Substitutions in a minibinder against a Proteinivorax NUDIX hydrolase

Target, the NUDIX hydrolase from Proteinivorax: MKWKTIDENFIHKSGFMNVKIDTASHPKLGVHQFYRVEMANWVNVVAIDKNDAFILVKQFRHGTKKVTYEVPAGAIDNGETPKEAAIRELQEETGYIGNPVYLGKVEVNPAFLNNFCYLYLMLDCQMLATQNLDLTEDIEIIHLNKKTVQDMLANECISHSLTCLALYKAFEYINKK

Starting binder: MRSEKAQELFRLFLRAHKQGDPEEAKKAKNALKDELKSSGYSDEEVANIIRIILNVLRSDDDN

Computed backbone of the complex, before any changes:
Amino acid sequence: MKWKTIDENFIHKSGFMNVKIDTASHPKLGVHQFYRVEMANWVNVVAIDKNDAFILVKQFRHGTKKVTYEVPAGAIDNGETPKEAAIRELQEETGYIGNPVYLGKVEVNPAFLNNFCYLYLMLDCQMLATQNLDLTEDIEIIHLNKKTVQDMLANECISHSLTCLALYKAFEYINKK
Amino acid sequence: MRSEKAQELFRLFLRAHKQGDPEEAKKAKNALKDELKSSGYSDEEVANIIRIILNVLRSDDDN
Repeated sequence: MKWKTIDENFIHKSGFMNVKIDTASHPKLGVHQFYRVEMANWVNVVAIDKNDAFILVKQFRHGTKKVTYEVPAGAIDNGETPKEAAIRELQEETGYIGNPVYLGKVEVNPAFLNNFCYLYLMLDCQMLATQNLDLTEDIEIIHLNKKTVQDMLANECISHSLTCLALYKAFEYINKK
Repeated sequence: MRSEKAQELFRLFLRAHKQGDPEEAKKAKNALKDELKSSGYSDEEVANIIRIILNVLRSDDDN
């Protein structure tokens, strides 16, 4: 027994996201409405430079109305592989490029979101361009050693779920040796 | 200072590769290599950047 979608209606449609209400029927539970949000798939990137510093970003997030510590992240463009998006987003947000290691794919929030986030580790990161861009609003690049990142995870200073997951998966990869 | 031209050439490379245009991707890679050599990047930095580019060209081997 499972839900059958009867109808789908847009509440909001944009190039960034679609917000919908579906009407669905269940053999036992009847007819009900469910909110959904449709977005592009994402990448999250744990970037580590040649000095073993983690490259994080600091930015204001409108959802929580506060500044958060995050790994570099962004949407995957149409026709772009997740690997290509990870390289591009790291370069755009920080000016760095690195050697990609795939860490996995996760559902962002299947209760109402349709998208996946692809997780990458970027090793031996090198700055390709200087920070001459003053137009990156609310995005500050920070370099943190591994111990500081671990402490910030433990004290919930880093608390964004996808950032936490990406960092823990990166530690799992690195700590195999 | 790191080169803004190098950043533009890297973006051009990624776009050409995405579009499946191997000739344009090769041109952008070679232009980027020349720019890196002339712009004060260390030999180690150039080698790392080129290795990353070659890894992008191999991306489908790991799927």

All structures and effects described here came from a structure prediction model, not from measurement, and real binding may differ.

In trial 1, the binder with Phe10Asp was predicted to be a weaker hit than the starting design, the first incumbent. Phe10, in the binder's first helix, had rested against target Ile87, Gln91, Ile97 and Leu128, and the variant had no reliable pose. A short, charged side chain probably could not cover this largely hydrophobic patch.

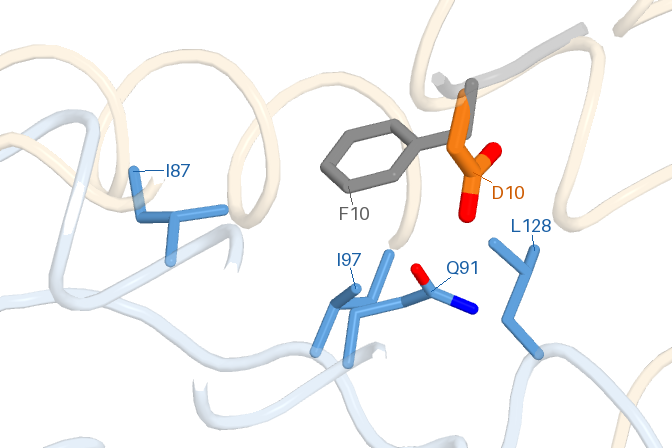
Phe10Asp overlaid on the earlier pose, with the old side chain gray, the new one orange and target Ile87, Gln91, Ile97 and Leu128 blue. Dashes in these pictures mark polar contacts in a single prediction; the text follows the consensus of the predictions, so the two can differ.

Following Gln7Arg in trial 2, predicted binding was about the same. Gln7, also in the first helix, had touched target Gln91 and Ala129. The longer arginine kept both, reached Asn132 and hydrogen-bonded to the Thr130 backbone. Contacts elsewhere were traded, with binder Leu14 leaving target Arg88, which may have offset the gain. The incumbent stayed.

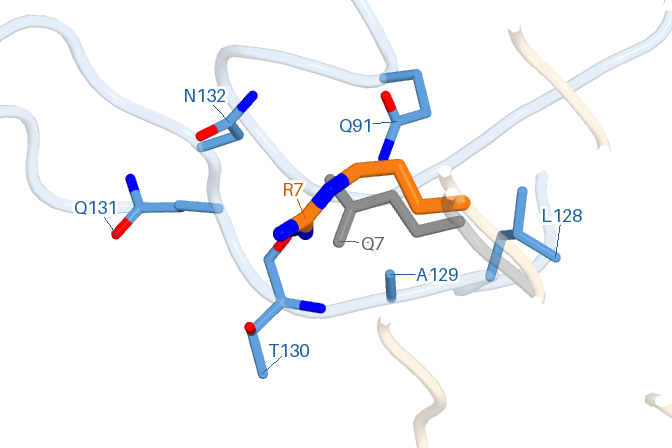
Gln7Arg with target Gln91, Ala129, Thr130 and Asn132.

In trial 3, Ala6Arg did essentially nothing to predicted binding and was not kept. Alanine in the first helix had only grazed target Leu128, whereas arginine hydrogen-bonded to its backbone. Binder Ser3 gained hydrogen bonds to target Thr130, but binder Arg2 lost Met127 and Ala129, and binder Arg11 lost its bond to Gln91. The changes appeared to cancel.

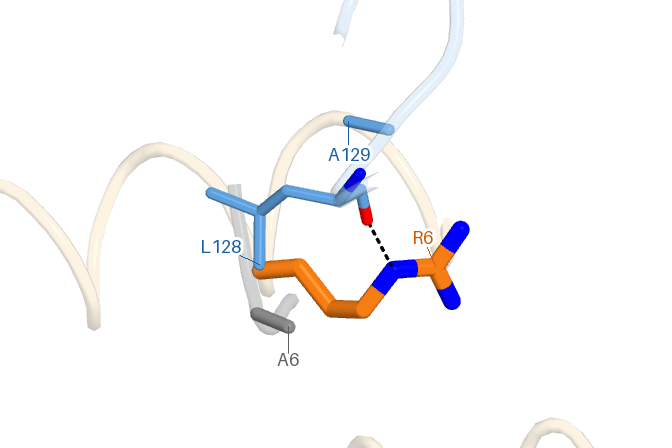
Ala6Arg beside target Leu128 and Ala129.

The binder with Arg2Met and Asn48Ile, in trial 4, was a weaker predicted hit than the incumbent. Arg2, at the start of the first helix, had lain along the target loop at Met127, Leu128 and Ala129, while Asn48 in the third helix had hardly met Gln126. No dependable pose emerged, and either move from polar to hydrophobic could have been responsible.

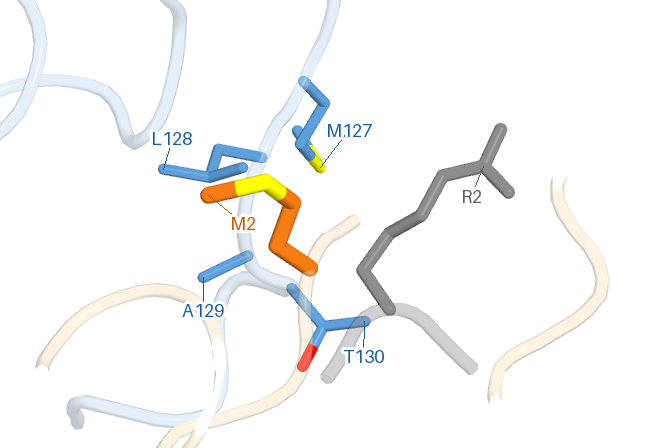
Arg2Met overlaid on the earlier pose, near target Met127, Leu128 and Ala129.

Following Ile52Thr in trial 5, predicted binding was reduced. Ile52, in the third helix, had packed against target Ile97, Gly98 and Asn99, and with threonine the model could not place the binder confidently. Threonine is also branched but is smaller and carries a hydroxyl, so this site probably needed nonpolar bulk.

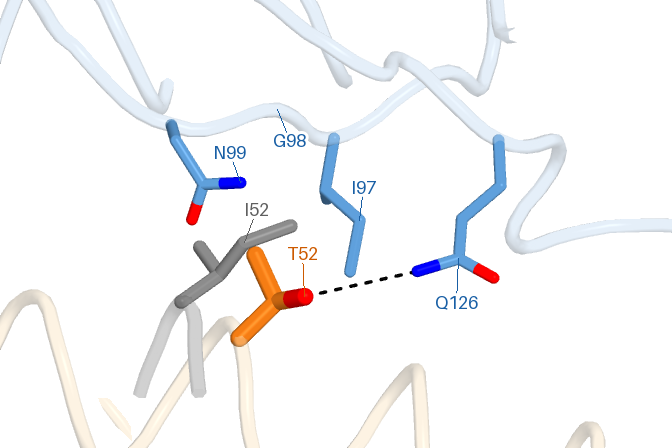
Ile52Thr with target Ile97, Gly98 and Asn99.

In trial 6, Arg2Leu lowered predicted binding relative to the incumbent, leaving no trustworthy pose. This time position 2 changed alone. Its contact with target Met127 through Ala129 might have seemed suited to a hydrophobic residue, but the result, consistent with the earlier methionine variant, suggested that arginine's length or charge mattered in the starting design.

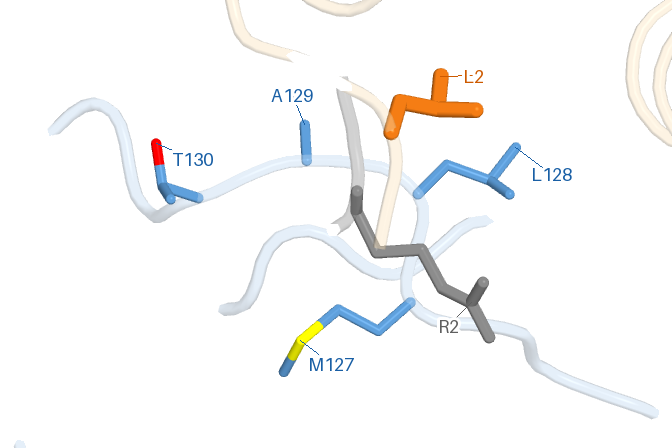
Arg2Leu beside target Met127, Leu128 and Ala129.

Trial 7 gave the binder Lys18Asn and Leu36Phe, and it was predicted to be a weaker hit. Lys18, in the first helix, had hydrogen-bonded to the backbone of target Asn78 and touched Gly79. Leu36, in the second helix, had made no stable target contact. The variant's placement was uncertain. Asparagine may have been too short, or phenylalanine may have disturbed the binder's own packing.

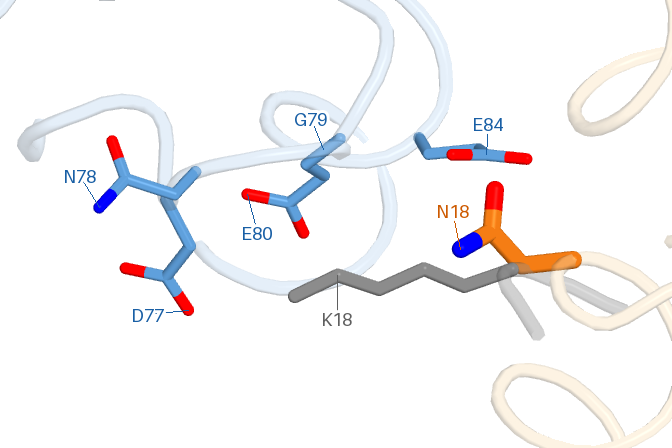
Lys18Asn overlaid on the earlier pose, near target Asn78, Gly79 and Glu84.

Following Leu14Phe in trial 8, modelled binding fell. Leu14, in the first helix, had leaned on target Arg88, and the variant did not settle into a convincing pose. A rigid ring may have been too large for the space beside the target helix.

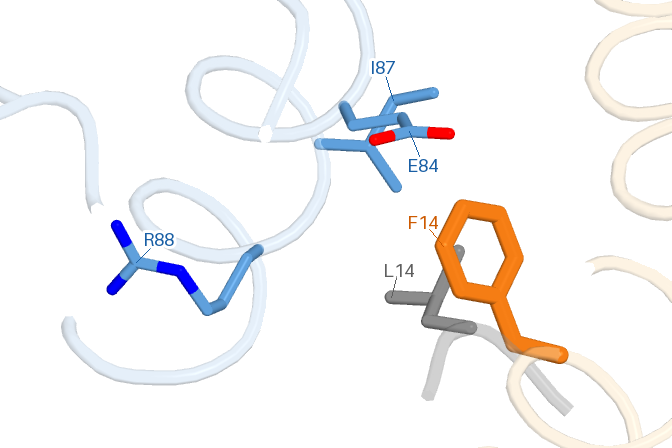
Leu14Phe with target Glu84, Ile87 and Arg88.

In trial 9, Asp60Leu with Asn63Gln improved predicted binding, and the variant became the incumbent. Neither original residue had held a steady contact with the target. Leu60, late in the third helix, now packed against target Lys83 and Ile87, and Gln63, at the binder's tail, hydrogen-bonded to Thr81. Leucine plausibly suited the isoleucine and the hydrocarbon stem of the lysine, while glutamine offered extra reach, though their contributions were not separated.

The pose also shifted. Binder Lys18 formed a salt bridge with target Glu84, binder Tyr41 bonded to the Met127 backbone and binder Leu36 met Leu128. Binder Leu14, Ile49 and Asn55 lost their packing against Arg88, Ile97 and Pro100, respectively.

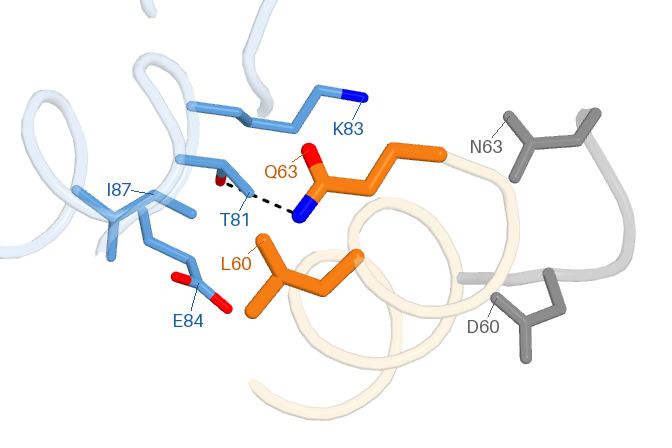
Asp60Leu and Asn63Gln, with the old binder overlaid on the new pose, beside target Thr81, Lys83 and Ile87.

The binder with Ala6Arg and Gln7Arg, in trial 10, was a stronger predicted hit and replaced the incumbent. Position 6 went from grazing target Leu128 to hydrogen-bonding with its backbone. Position 7 kept Gln91 and added Asn132 and a bond to the Thr130 backbone. Binder Ser3 also bonded to Thr130, while binder Leu36 left Leu128. Arginine's long, hydrogen-donating side chain seemed well matched to this loop's backbone. Each substitution alone had been neutral in the starting design, so the gain could have depended on the pairing, the shifted pose or both.

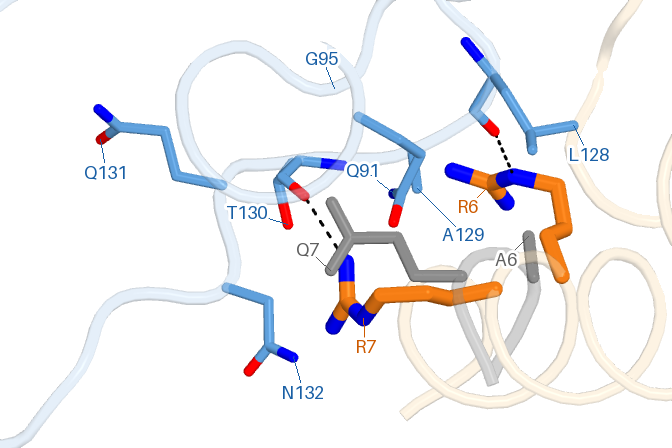
Ala6Arg and Gln7Arg with target Gln91, Leu128, Thr130 and Asn132.

Following Phe10Tyr in trial 11, predicted binding was effectively unaltered, and phenylalanine was retained. Tyrosine still met target Gln91, Ile97 and Leu128 but lost Ile87, while binder Arg7 picked up Ala129. Set against the aspartate result, this suggested that the patch tolerated a polar group provided the aromatic ring remained.

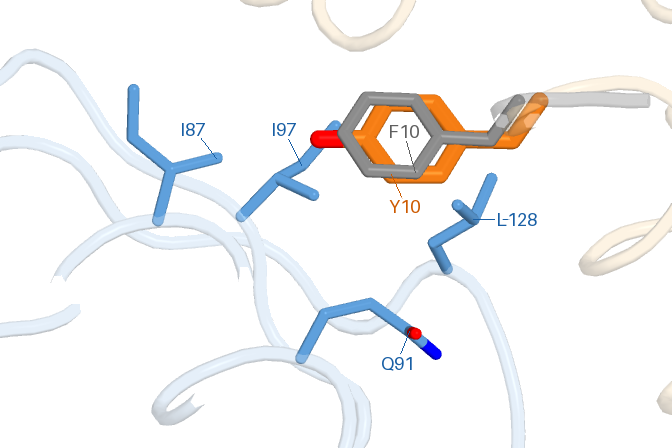
Phe10Tyr among target Ile87, Gln91, Ile97 and Leu128.

In trial 12, Arg11Glu raised predicted binding, and the variant took over as incumbent. Arg11, in the first helix, had by then formed a salt bridge with target Glu92, whereas glutamate only brushed Gln91. The contacts did not explain the gain. One possibility was that glutamate steadied a binder helix rich in positive charge, including Arg7 one turn away.

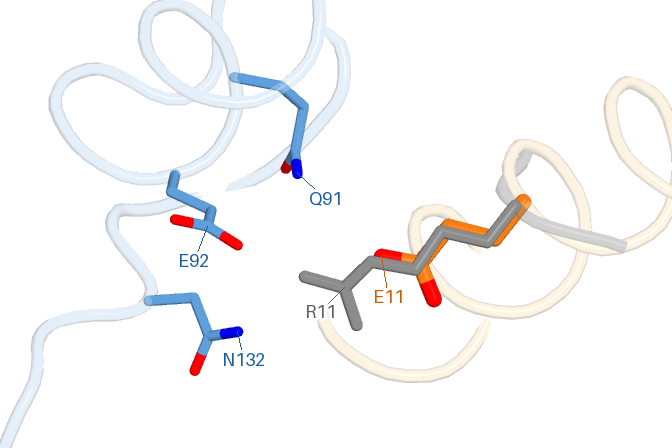
Arg11Glu near target Gln91, Glu92 and Asn132.

The binder with Arg7Leu and Asn55Thr, in trial 13, was predicted to be a far weaker hit than the incumbent. Arg7 had engaged target Gln91, Asn132 and the Thr130 backbone, and Asn55 in the third helix had hydrogen-bonded to Asn99. No credible pose remained. Leucine cannot form side-chain hydrogen bonds and threonine has less reach than asparagine, so either or both could have cost a polar anchor.

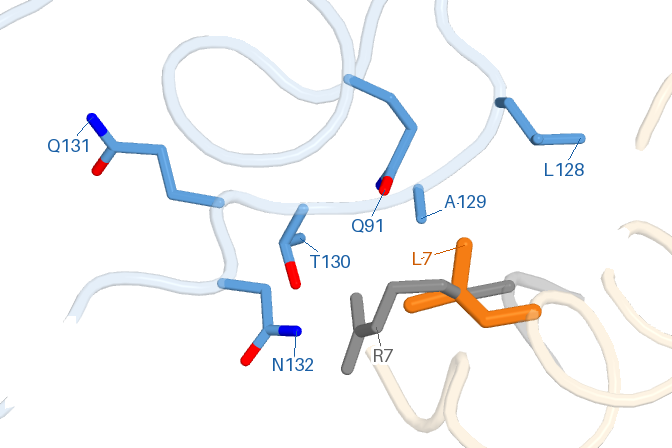
Arg7Leu with target Gln91, Thr130 and Asn132.

Following Tyr41Lys and Asn48Asp in trial 14, predicted binding was reduced. Tyr41, in the loop before the third helix, had hydrogen-bonded to the backbone of target Met127 and Leu128, but lysine scarcely reached Met127. Asp48 turned a faint contact with target Lys50 into a salt bridge, and binder Ile52 gained Gln126. These additions probably failed to make up for the lost backbone bonds, although neither substitution was tested alone.

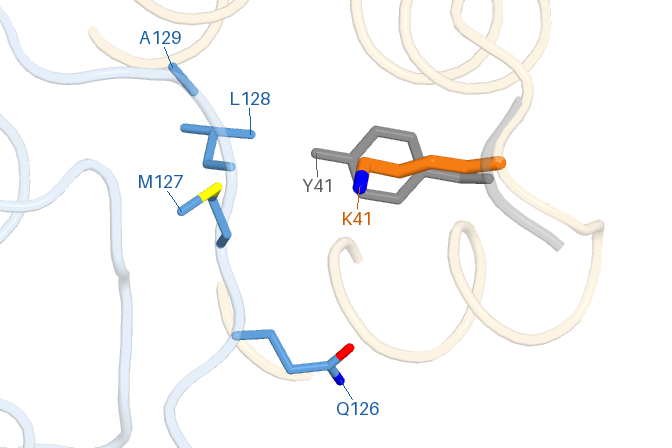
Tyr41Lys beside target Gln126, Met127 and Leu128.

In trial 15, Lys18Glu with Leu32Asn sharply lowered predicted binding, and the binder could not be placed with confidence. Lys18 had paired with target Glu84, so glutamate would have set like charges together. Leu32, in the second helix, had made only marginal contact with target Leu128, but a polar replacement might have loosened the binder's core. The two effects could not be told apart.

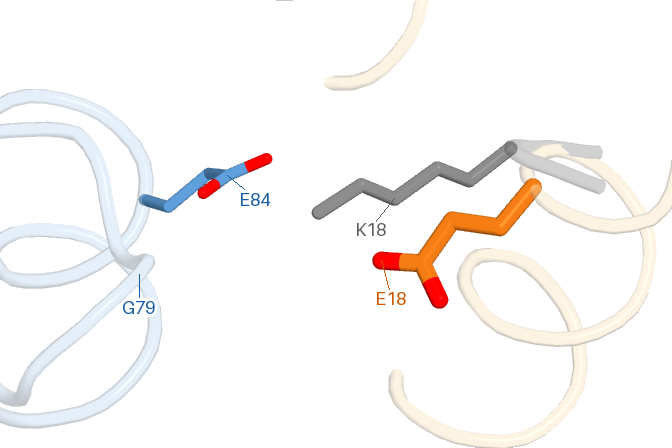
Lys18Glu overlaid on the earlier pose, near target Gly79 and Glu84.

The binder with Val56Ile, in trial 16, was a stronger predicted hit and became the incumbent. Both residues packed from the third helix against target Ile87. With no new partner gained, the extra carbon presumably filled the existing hydrophobic contact more snugly.

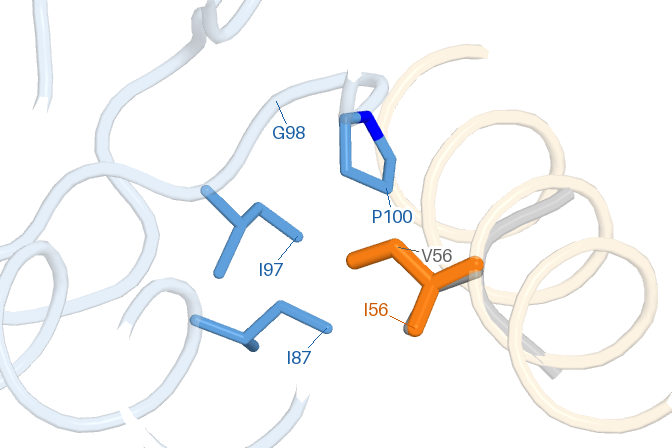
Val56Ile with target Ile87, Ile97, Gly98 and Pro100.

This last incumbent was the best design overall, with a confidently modelled interface and predicted binding far better than at the start. It carried Ala6Arg, Gln7Arg, Arg11Glu, Val56Ile, Asp60Leu and Asn63Gln.

Final binder: MRSEKRRELFELFLRAHKQGDPEEAKKAKNALKDELKSSGYSDEEVANIIRIILNILRSLDDQ

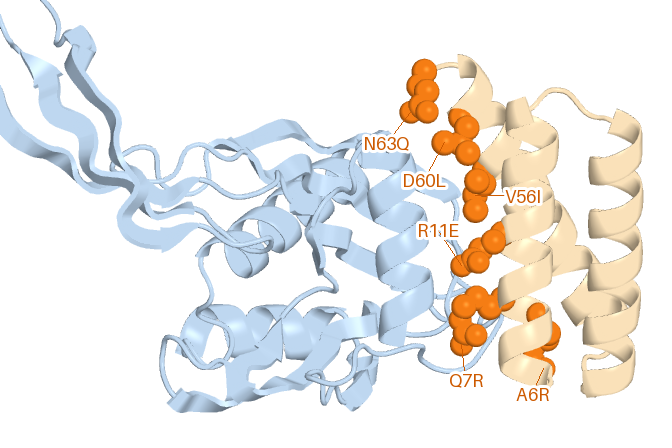
The final complex, with the target pale blue, the binder pale orange and side chains that differ from the start as orange spheres.

Taken together, the predictions favored a hydrophobic center over target Ile87, Ile97 and Leu128, supplied by an aromatic ring at binder position 10 and aliphatic side chains at Ile52, Ile53, Ile56 and Leu60. Around it they favored hydrogen-bond donors, with binder Ser3, Arg6, Arg7 and Tyr41 addressing the backbone of the target loop from Met127 to Thr130. The other polar anchors were binder Lys18 opposite target Glu84, Asn55 at target Asn99, Ser59 at target Lys83 and Gln63 at target Thr81.

The predictions argued against small polar or charged residues in the center, a bulky ring at binder position 14 and a hydrophobic replacement for Arg2, at least in the starting pose. Less directly, since the substitutions came in pairs, they disfavored leucine at position 7 and giving up Lys18, Tyr41 or Asn55. A salt bridge alone was a poor guide, as position 11 did better without one and a new one at position 48 did not rescue its variant.